Fitting a nanobody to a helix and strand of an AgmX/PglI domain

This site on the AgmX/PglI C-terminal domain-containing protein from Cystobacterineae poses a mixed chemical problem. A helix and a neighbouring strand place nonpolar side chains among acidic and basic ones, so a binder must cover greasy surface while accommodating both kinds of charge.

The target sequence: MLVPLLVVLAAAPAAPDAGSPAATEVGPATPARGSGPEKLPFTPDTIREIVRAKQPDIERCWEQTLAGTDKPVDGKLQTHFVITPVGSVKQAKVVKKGTTLKDPALHRCVETVLSTMLFPRPPDGKDHPVEYPFNLKAVR

The starting nanobody: EVQLVESGGGLVQPGRSLTLSCAASGFDFRGADMGWYRQAPGKQRELVAAIDNGLILFADSVKGRFTISRDNAKNSIYLQMNSLRPEDTALYYCAAYDRRLRRDYWGQGTQVTVSS

This is the structural model for those sequences.
């Protein structure tokens, strides 16, 4: 938590915080799920779930890149991207350190998928770099 | 009793490095989101870096200079701070959000001062 970014960014409670940590307490008032990822709180847990929802698209990139081979091999893709103040993505890339699957076409496909993501707006109105590892297993 | 104990702060020259450590106890460490926050005099507390499983989230201001890691066996997180600058001077807090109990926990903070 990330004491949720909301808590920290709302760390504006300059008050002695006798009740403010309780006000920043992410209790049952957690934003309602269901409308879309951009309406969820800006926390690592929420960000992880949004990225995780793209796993099937990442796997499709992998399968399409390996079309014409007998089967894909297990591997890792370490990724980096930046969440903008409006919740969009920029600078999506597969980074060398931590990546075992080296095909440039795979990397470009993955980077395109990551660029389509939408996130909750950062409460502080600033860019937020993110690192995320994808583990790809060869399954039927 | 929940405890988050920061260590590793100090006075360093610009361009140097520090490693902060946070030892956690009294809550479900593996089920918590963990992070580092800082507050400079006269400024609001801000996120530095946070970690949830393999996902890492940074403040833009520390891009490429700081690294966060988590050791579940030691119930600890670490902040490696490289290429320190005077604007990194702040009181640095370890924080945890226990998702199961929906409770925030904060350490007492460790001071980092970057000055000639």
């Amino acid at each position: 938590m990330l004491v949720p970014l909301l808590v920290v960014l709302a760390a504006a409670p300059a008050a002695p915080d006798a009740g403010s940590p309780a006000a920043t307490e992410v209790g049952p008032a957690t934003p309602a799920r269901g409308s879309g990822p951009e309406k969820l709180p800006f926390t690592p847990d929420t960000i992880r779930e949004i990225v995780r929802a793209k796993q099937p698209d990442i796997e499709r990139c992998w399968e399409q890149t390996l079309a014409g081979t007998d089967k894909p091999v297990d591997g890792k893709l370490q990724t980096h991207f930046v969440i903008t103040p409006v919740g969009s993505v920029k600078q999506a890339k597969v980074v060398k350190k931590g990546t075992t699957l080296k095909d440039p076409a795979l990397h470009r496909c993955v980077e395109t998928v990551l660029s389509t993501m939408l996130f909750p707006r950062p409460p502080d109105g600033k860019d937020h770099p993110v690192e995320y590892p994808f583990n790809l297993k060869a399954v039927r | 009793e929940v405890q988050l104990v920061e260590s590793g702060g100090g006075l360093v020259q610009p361009g140097r490095s520090l490693t902060l450590s946070c030892a956690a106890s009294g809550f479900d460490f593996r089920g918590a989101d963990m992070g580092w926050y800082r507050q400079a005099p006269g400024k609001q507390r801000e996120l530095v870096a946070a970690i949830d499983n393999g996902l890492i989230l940074f403040a833009d201001s520390v891009k490429g200079r700081f690294t966060i890691s988590r050791d579940n066996a030691k119930n600890s997180i670490y902040l490696q701070m490289n290429s320190l600058r005077p604007e990194d001077t702040a009181l640095y807090y370890c924080a945890a959000y226990d998702r199961r109990l929906r409770r925030d926990y904060w350490g007492q903070g460790t001071q980092v001062t970057v000055s000639s």

Every structure and binding outcome here was computed, and none was measured. Residues are numbered sequentially along each chain, not by an antibody scheme. Each design was made from the current lead, initially the starting nanobody, and edited residues always belong to the binder.

The first design combined Asn53Trp and Ile56Asn in CDR2. Asn53 had grazed the target's Arg48, and Ile56 had paired its backbone with target Glu131. The result was a far poorer predicted binder. Trp53 lay against Arg48 and Asn56 added a hydrogen bond to Glu131 in a shifted pose, so the new contacts did not explain the loss.

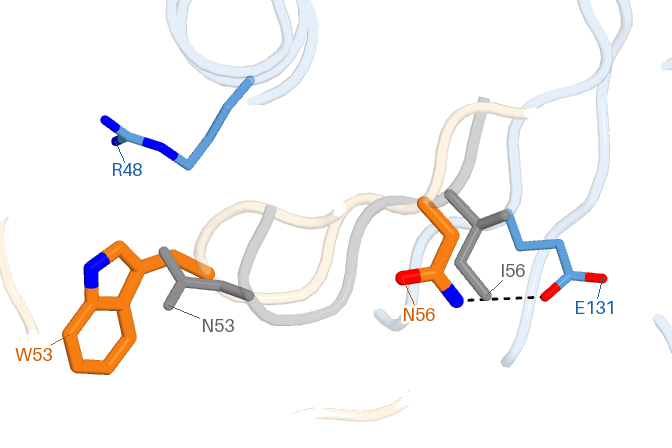
Asn53Trp and Ile56Asn beside target Arg48 and Glu131, with old side chains gray, new ones orange and target residues blue. In every panel, a dashed line is a polar contact in that particular model; some don't hold up in repeat predictions, and the text doesn't count them.

Gly35Asp, at a CDR1 position without lasting target contact, came with Ile56Val, at the backbone partner of target Glu131. Together they were predicted to be severely damaging. The nanobody could not be placed reliably, perhaps because a charge replacing glycine disturbed its own packing.

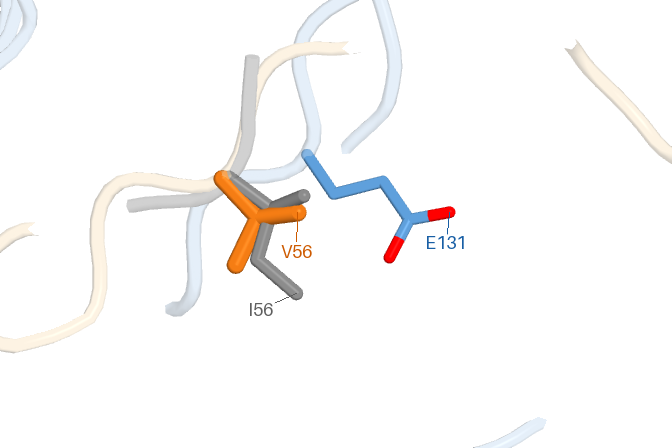
Ile56Val near target Glu131, with the variant overlaid on the earlier pose.

Next came Leu57Tyr and Tyr105Gly. Leu57 had nestled among the target's Phe42, Pro44, Ile47 and His128, while Tyr105 in CDR3 had no stable partner. The pair was expected to hurt greatly. No dependable pose emerged, and a long, polar-tipped ring may have fitted leucine's largely nonpolar niche badly.

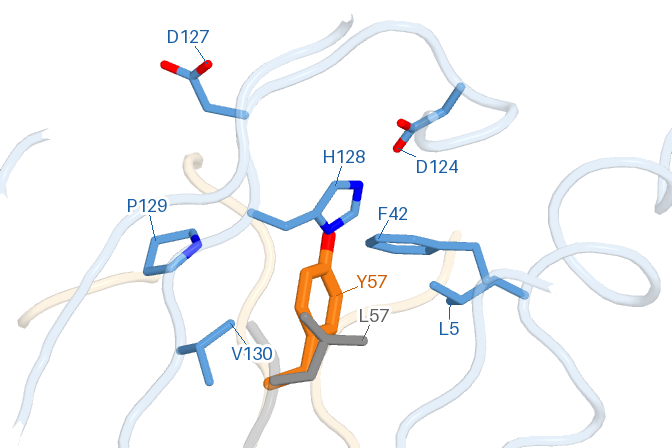
Leu57Tyr overlaid on the earlier pose, near target Phe42, His128 and Val130.

Leu55Tyr and Leu57Phe changed that niche's occupant along with Leu55, which had touched target Pro44, Ile47, Arg48, Val130 and Tyr132. This made a much poorer predicted binder, with an uncertain placement. Rigid rings probably suited one or both spaces less well than branched chains.

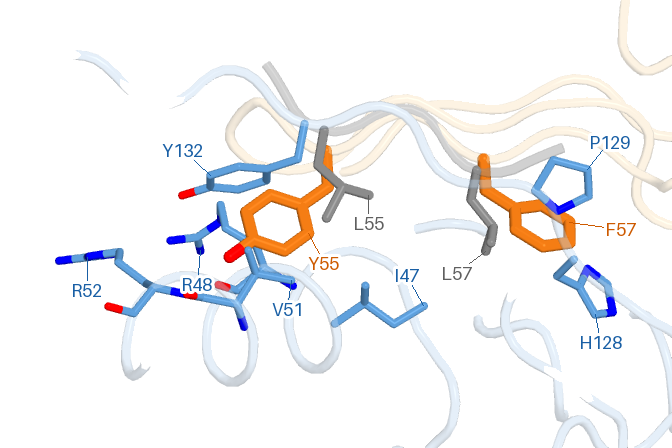
Leu55Tyr and Leu57Phe overlaid on the earlier pose, near target Ile47, Arg48, His128 and Tyr132.

Ile56Lys altered the residue opposite target Glu131, and Tyr97Leu a CDR3 residue with no persistent contact. The combination was predicted to be advantageous, and both edits entered the current lead. The pose shifted, and Lys56 kept the backbone bond while also resting against Glu131. A positive side chain plausibly suited that acidic neighbour, although no salt bridge appeared, and Leu97, still without a partner, may have contributed indirectly.

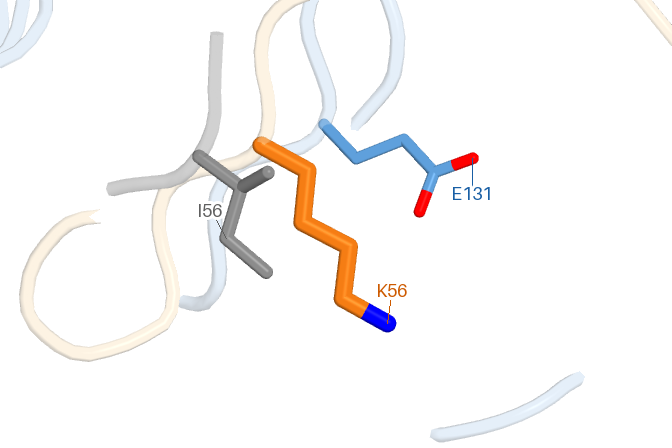
Ile56Lys beside target Glu131.

Lys56Asp replaced that lysine, and Phe58Val replaced a CDR2 residue that had covered target Pro129 and Glu131 and hydrogen-bonded through its backbone to target His128 and Pro129. The predicted damage was large, and no reliable complex formed. Aspartate may have repelled Glu131, while valine offered less surface to the strand.

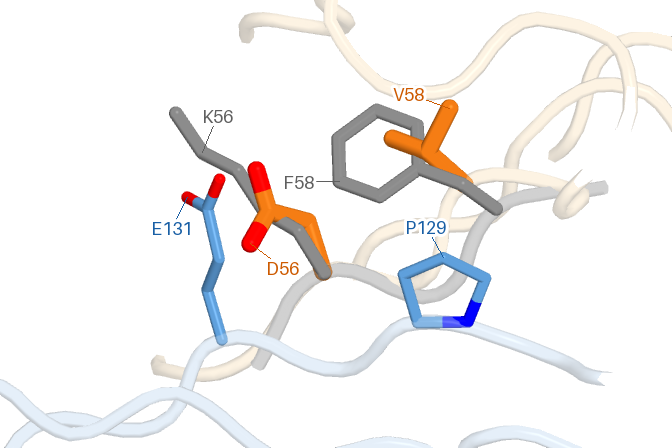
Lys56Asp and Phe58Val overlaid on the earlier pose, by target Pro129 and Glu131.

Leu57Phe and Phe58Tyr enlarged neighbours that had lain against target Phe42 and Pro129, respectively. This design was a far poorer predicted binder and lacked a trustworthy pose. Crowding at position 57 was a plausible cause, leaving the effect of the added hydroxyl unknown.

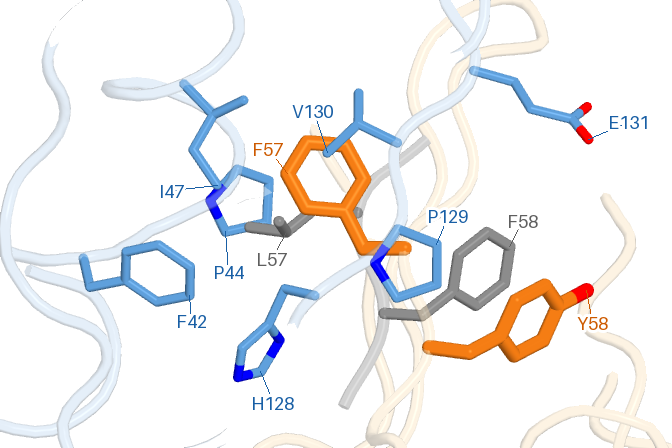
Leu57Phe and Phe58Tyr among target Phe42, Ile47, Pro129 and Glu131.

Phe58Tyr was then paired with Leu55Trp, at the leucine that had reached from the target's helix to its Tyr132. These edits were expected to hurt badly. The placement was again unresolved, possibly because tryptophan was too bulky to sit between helix and strand.

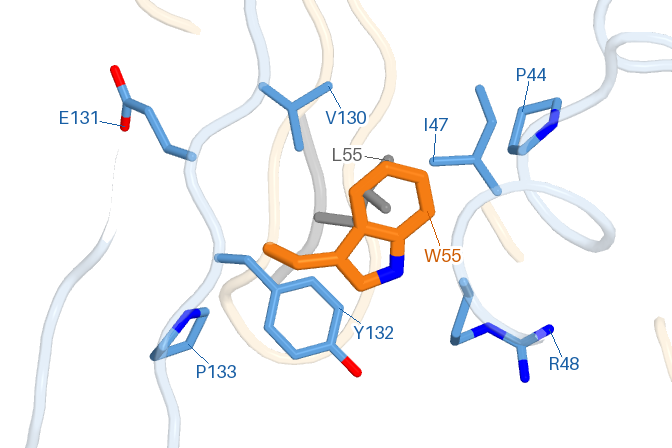
Leu55Trp among target Pro44, Ile47, Arg48 and Tyr132.

Ala32Ser in CDR1 and Asp104Ser in CDR3 changed residues that had made no sustained target contact. They gave a better predicted binder, which became the current lead. The pose moved, but neither serine found a steady partner, so their contacts left the gain unexplained.

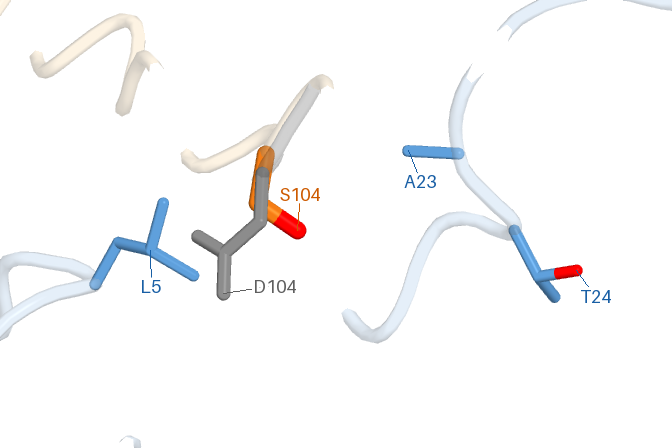
Asp104Ser near target Leu5, Ala23 and Thr24, with the old binder overlaid on the new pose.

The following design carried Asp33Phe and Phe58Met. Asp33 in CDR1 had leaned on target Pro44 and Asp45, despite sharing the latter's charge, and Phe58 had covered the target's strand. The edits were predicted to be highly damaging, and no pose was convincing. Any relief of repulsion was perhaps outweighed by bulk at position 33 or loss of the ring at 58.

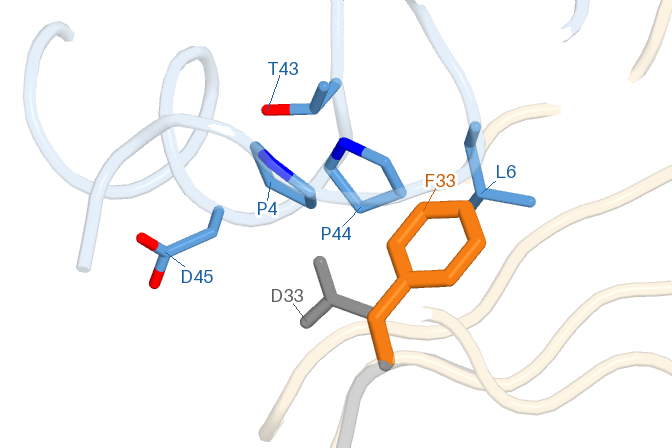
Asp33Phe overlaid on the earlier pose, near target Thr43, Pro44 and Asp45.

Leu97Phe and Ser104Asp edited CDR3 positions lacking regular partners. They were predicted to be tolerated, with little net change, and were not kept. Phe97 stayed unengaged and Asp104 brushed target Pro28. In the shifted pose, the binder's Lys56 regained packing against target Glu131, while its Lys63 lost a hydrogen bond to target Gln91. Serine therefore seemed dispensable at 104.

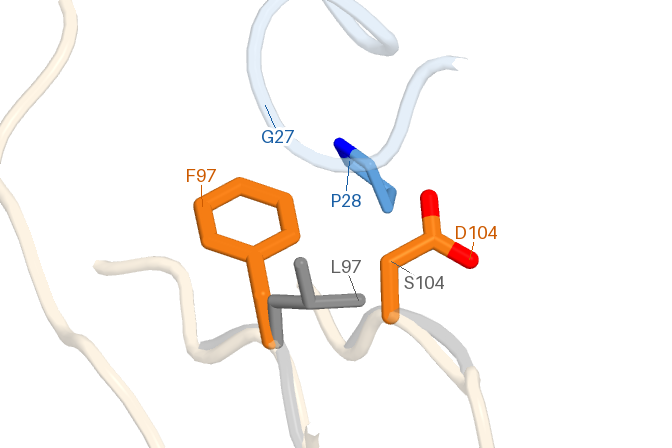
Leu97Phe and Ser104Asp with target Gly27 and Pro28, the old binder overlaid on the new pose.

Phe58Glu replaced the ring over target Pro129 and Glu131, and Ser104Val replaced the unengaged serine. A much poorer predicted binder resulted. It adopted a different pose, with Glu58 off the target and Val104 against target Thr116 and Leu118, backbone-bonded to the former. Trading a ring for an acid beside Glu131 probably disfavored the original site.

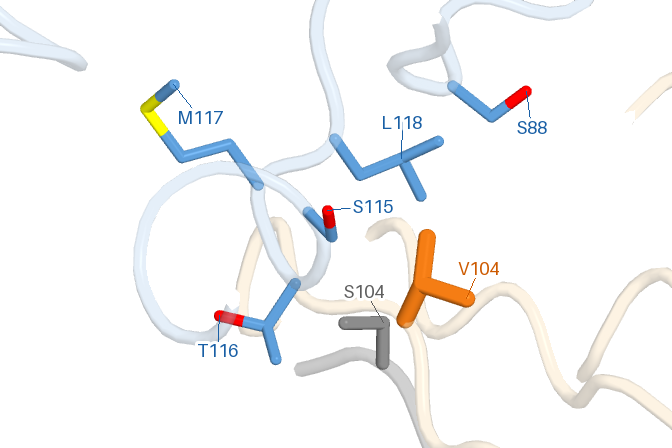
Ser104Val near target Thr116 and Leu118, with the old binder overlaid on the new pose.

Gly54Ile and Leu55Val redistributed bulk within CDR2. Gly54 had only skimmed target Glu131 and Pro133, whereas Leu55 had spanned helix and strand. The pair was expected to help and joined the current lead. Ile54 packed against target Arg48, Tyr132 and Pro133, and Val55 kept leucine's partners except Val130. As the pose adjusted, the binder's framework Glu46 gained a salt bridge to target Lys126. Broader nonpolar coverage likely contributed, with the smaller valine perhaps making room for isoleucine.

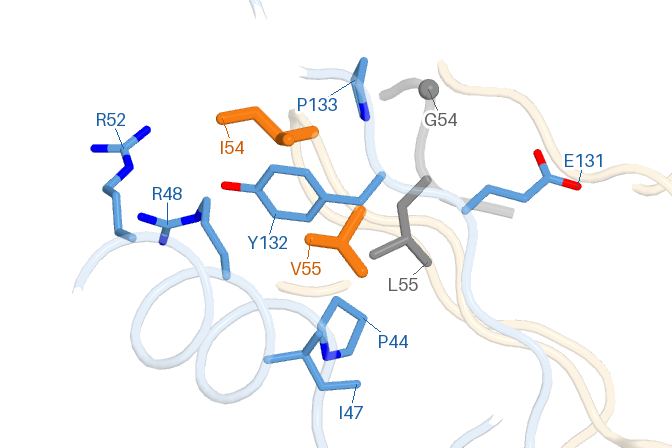
Gly54Ile and Leu55Val among target Ile47, Arg48, Tyr132 and Pro133.

Asp33Glu lengthened an acid that now hydrogen-bonded to the backbone of target Asp45, and Phe58Leu removed the ring over the target's strand. The prediction was heavy damage. Glu33 kept its contacts but brought its charge near Asp45, while Leu58 kept the backbone bonds but no longer reached target Glu131. Repulsion, lost packing or both could have been responsible.

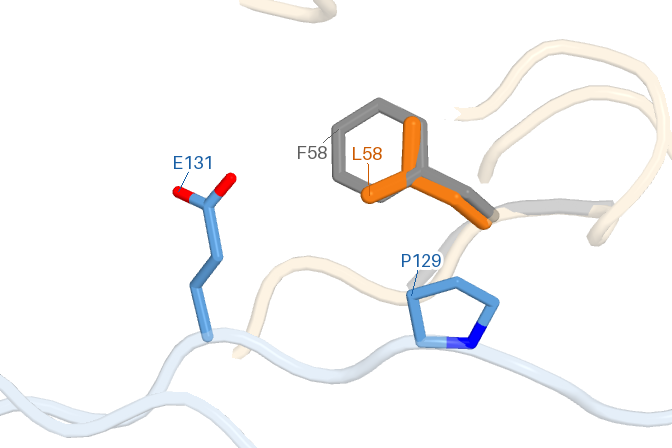
Phe58Leu by target Pro129 and Glu131, with the old binder overlaid on the new pose.

Asp33Lys reversed the charge beside target Asp45, and Leu57Met put an unbranched chain into the niche by target Phe42 and Ile47. This was a far poorer predicted binder, without a settled placement. Losing aspartate's hydrogen bond or leucine's shape may have cost more than opposite charges could repay.

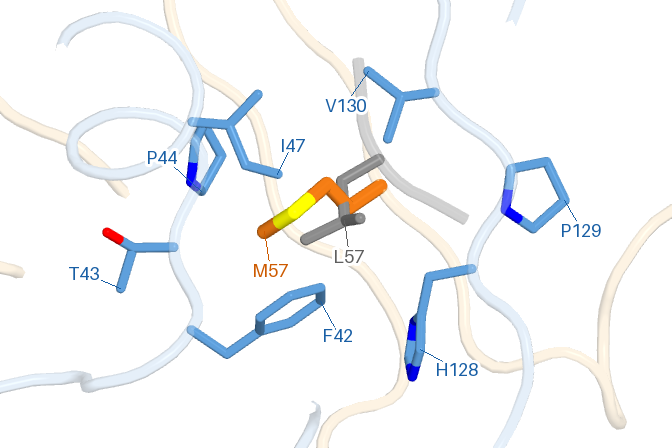
Leu57Met among target Phe42, Pro44, Ile47 and His128.

Ser104Arg and Tyr105Pro followed in CDR3, where the serine had lightly touched target Pro31 and the tyrosine had no steady partner. They were expected neither to help nor to hurt appreciably, and the current lead stayed. Arg104 paired its backbone with target Gly27, and Pro105 grazed the same stretch. The binder's Glu46 lost its salt bridge, however, and its Arg99 approached target Arg33, so gains and losses may have cancelled.

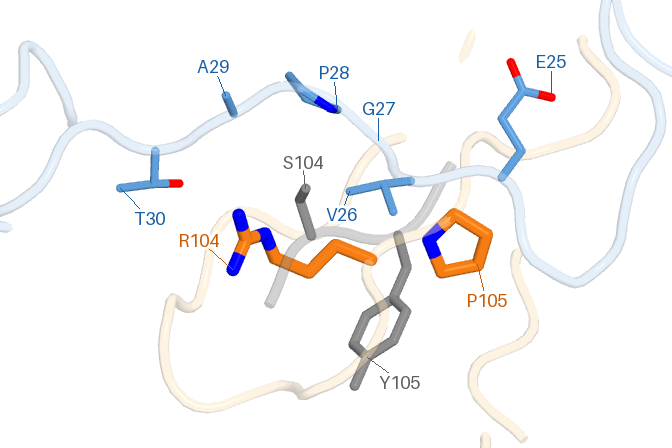
Ser104Arg and Tyr105Pro along target Glu25 to Thr30, with the old binder overlaid on the new pose.

Asp52Trp was combined with Leu57Tyr. Asp52 in CDR2 had formed a salt bridge with target Arg48, close to target Pro44 and Asp45, and Leu57 had occupied its nonpolar niche. The edits were predicted to be very damaging. No credible pose remained, consistent with a lost salt bridge, crowding by the rings, or both.

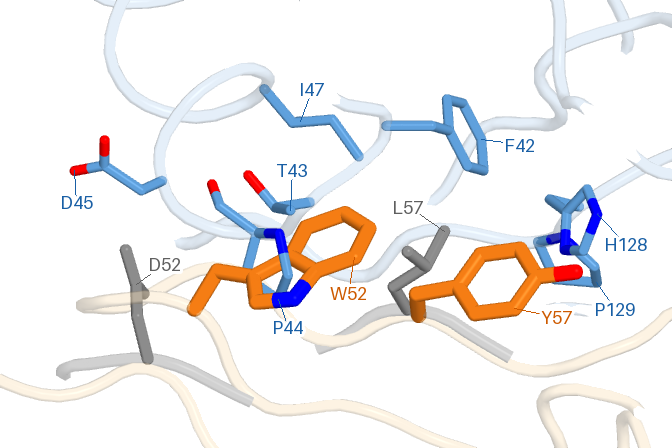
Asp52Trp and Leu57Tyr overlaid on the earlier pose, near target Phe42, Pro44, Asp45 and His128.

Val55Leu and Leu97Tyr restored starting residues. Val55 had contacted target Pro44, Ile47, Arg48 and Tyr132, and Leu97 had just reached target Thr43. The design was a poorer predicted binder and was set aside. Leu55 kept the same partners and Tyr97 met target Pro28, but the binder's Lys56 lost its packing on target Glu131. Leucine may have fitted less comfortably beside Ile54, though neither edit was tested alone.

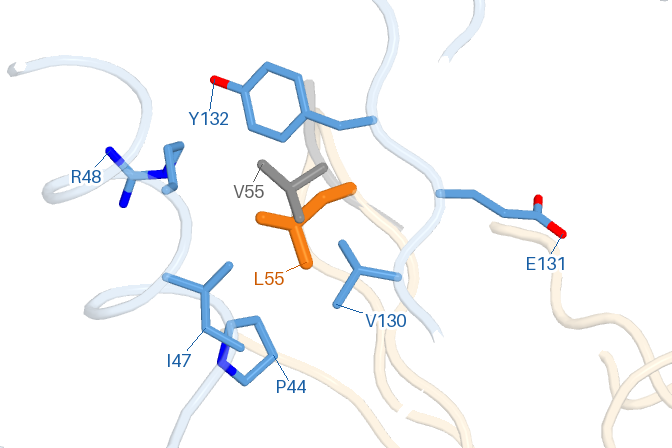
Val55Leu among target Pro44, Ile47, Arg48 and Tyr132.

The best design overall carried Ala32Ser, Gly54Ile, Leu55Val, Ile56Lys, Tyr97Leu and Asp104Ser. It was a far better predicted binder than the start, with a confidently modelled interface.

Its sequence: EVQLVESGGGLVQPGRSLTLSCAASGFDFRGSDMGWYRQAPGKQRELVAAIDNIVKLFADSVKGRFTISRDNAKNSIYLQMNSLRPEDTALYYCAALDRRLRRSYWGQGTQVTVSS

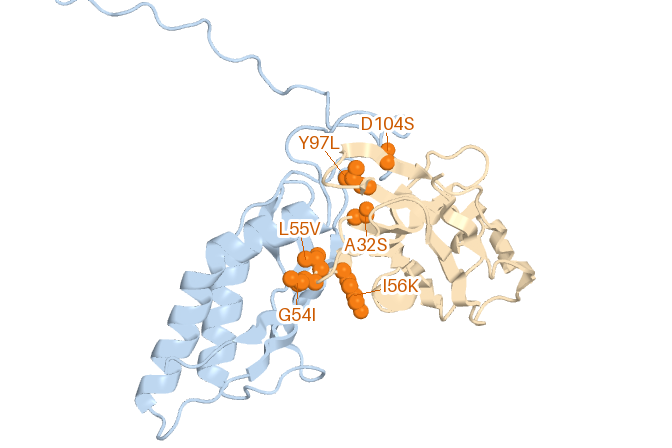
The final complex, with the target pale blue, the binder pale orange and side chains that differ from the start as orange spheres.

The predictions favored an interface carried by CDR2, with binder positions 56 and 58 hydrogen-bonding through their backbones to the target's strand. They favored branched nonpolar side chains at 54, 55 and 57, namely isoleucine, valine and leucine, across the surface around target Pro44, Ile47 and Tyr132. Phenylalanine at 58 and lysine at 56 suited the strand at target Pro129 and Glu131, while aspartates at 33 and 52 met the backbone of target Asp45 and the charge of target Arg48. CDR3 positions 97 and 104 were more permissive.

The predictions disfavored designs with rings at 55 or 57, acids facing target Glu131, or replacements for the binder's Asp33, Asp52 or Phe58. Because edits always came in pairs, each preference for a single position remained an inference.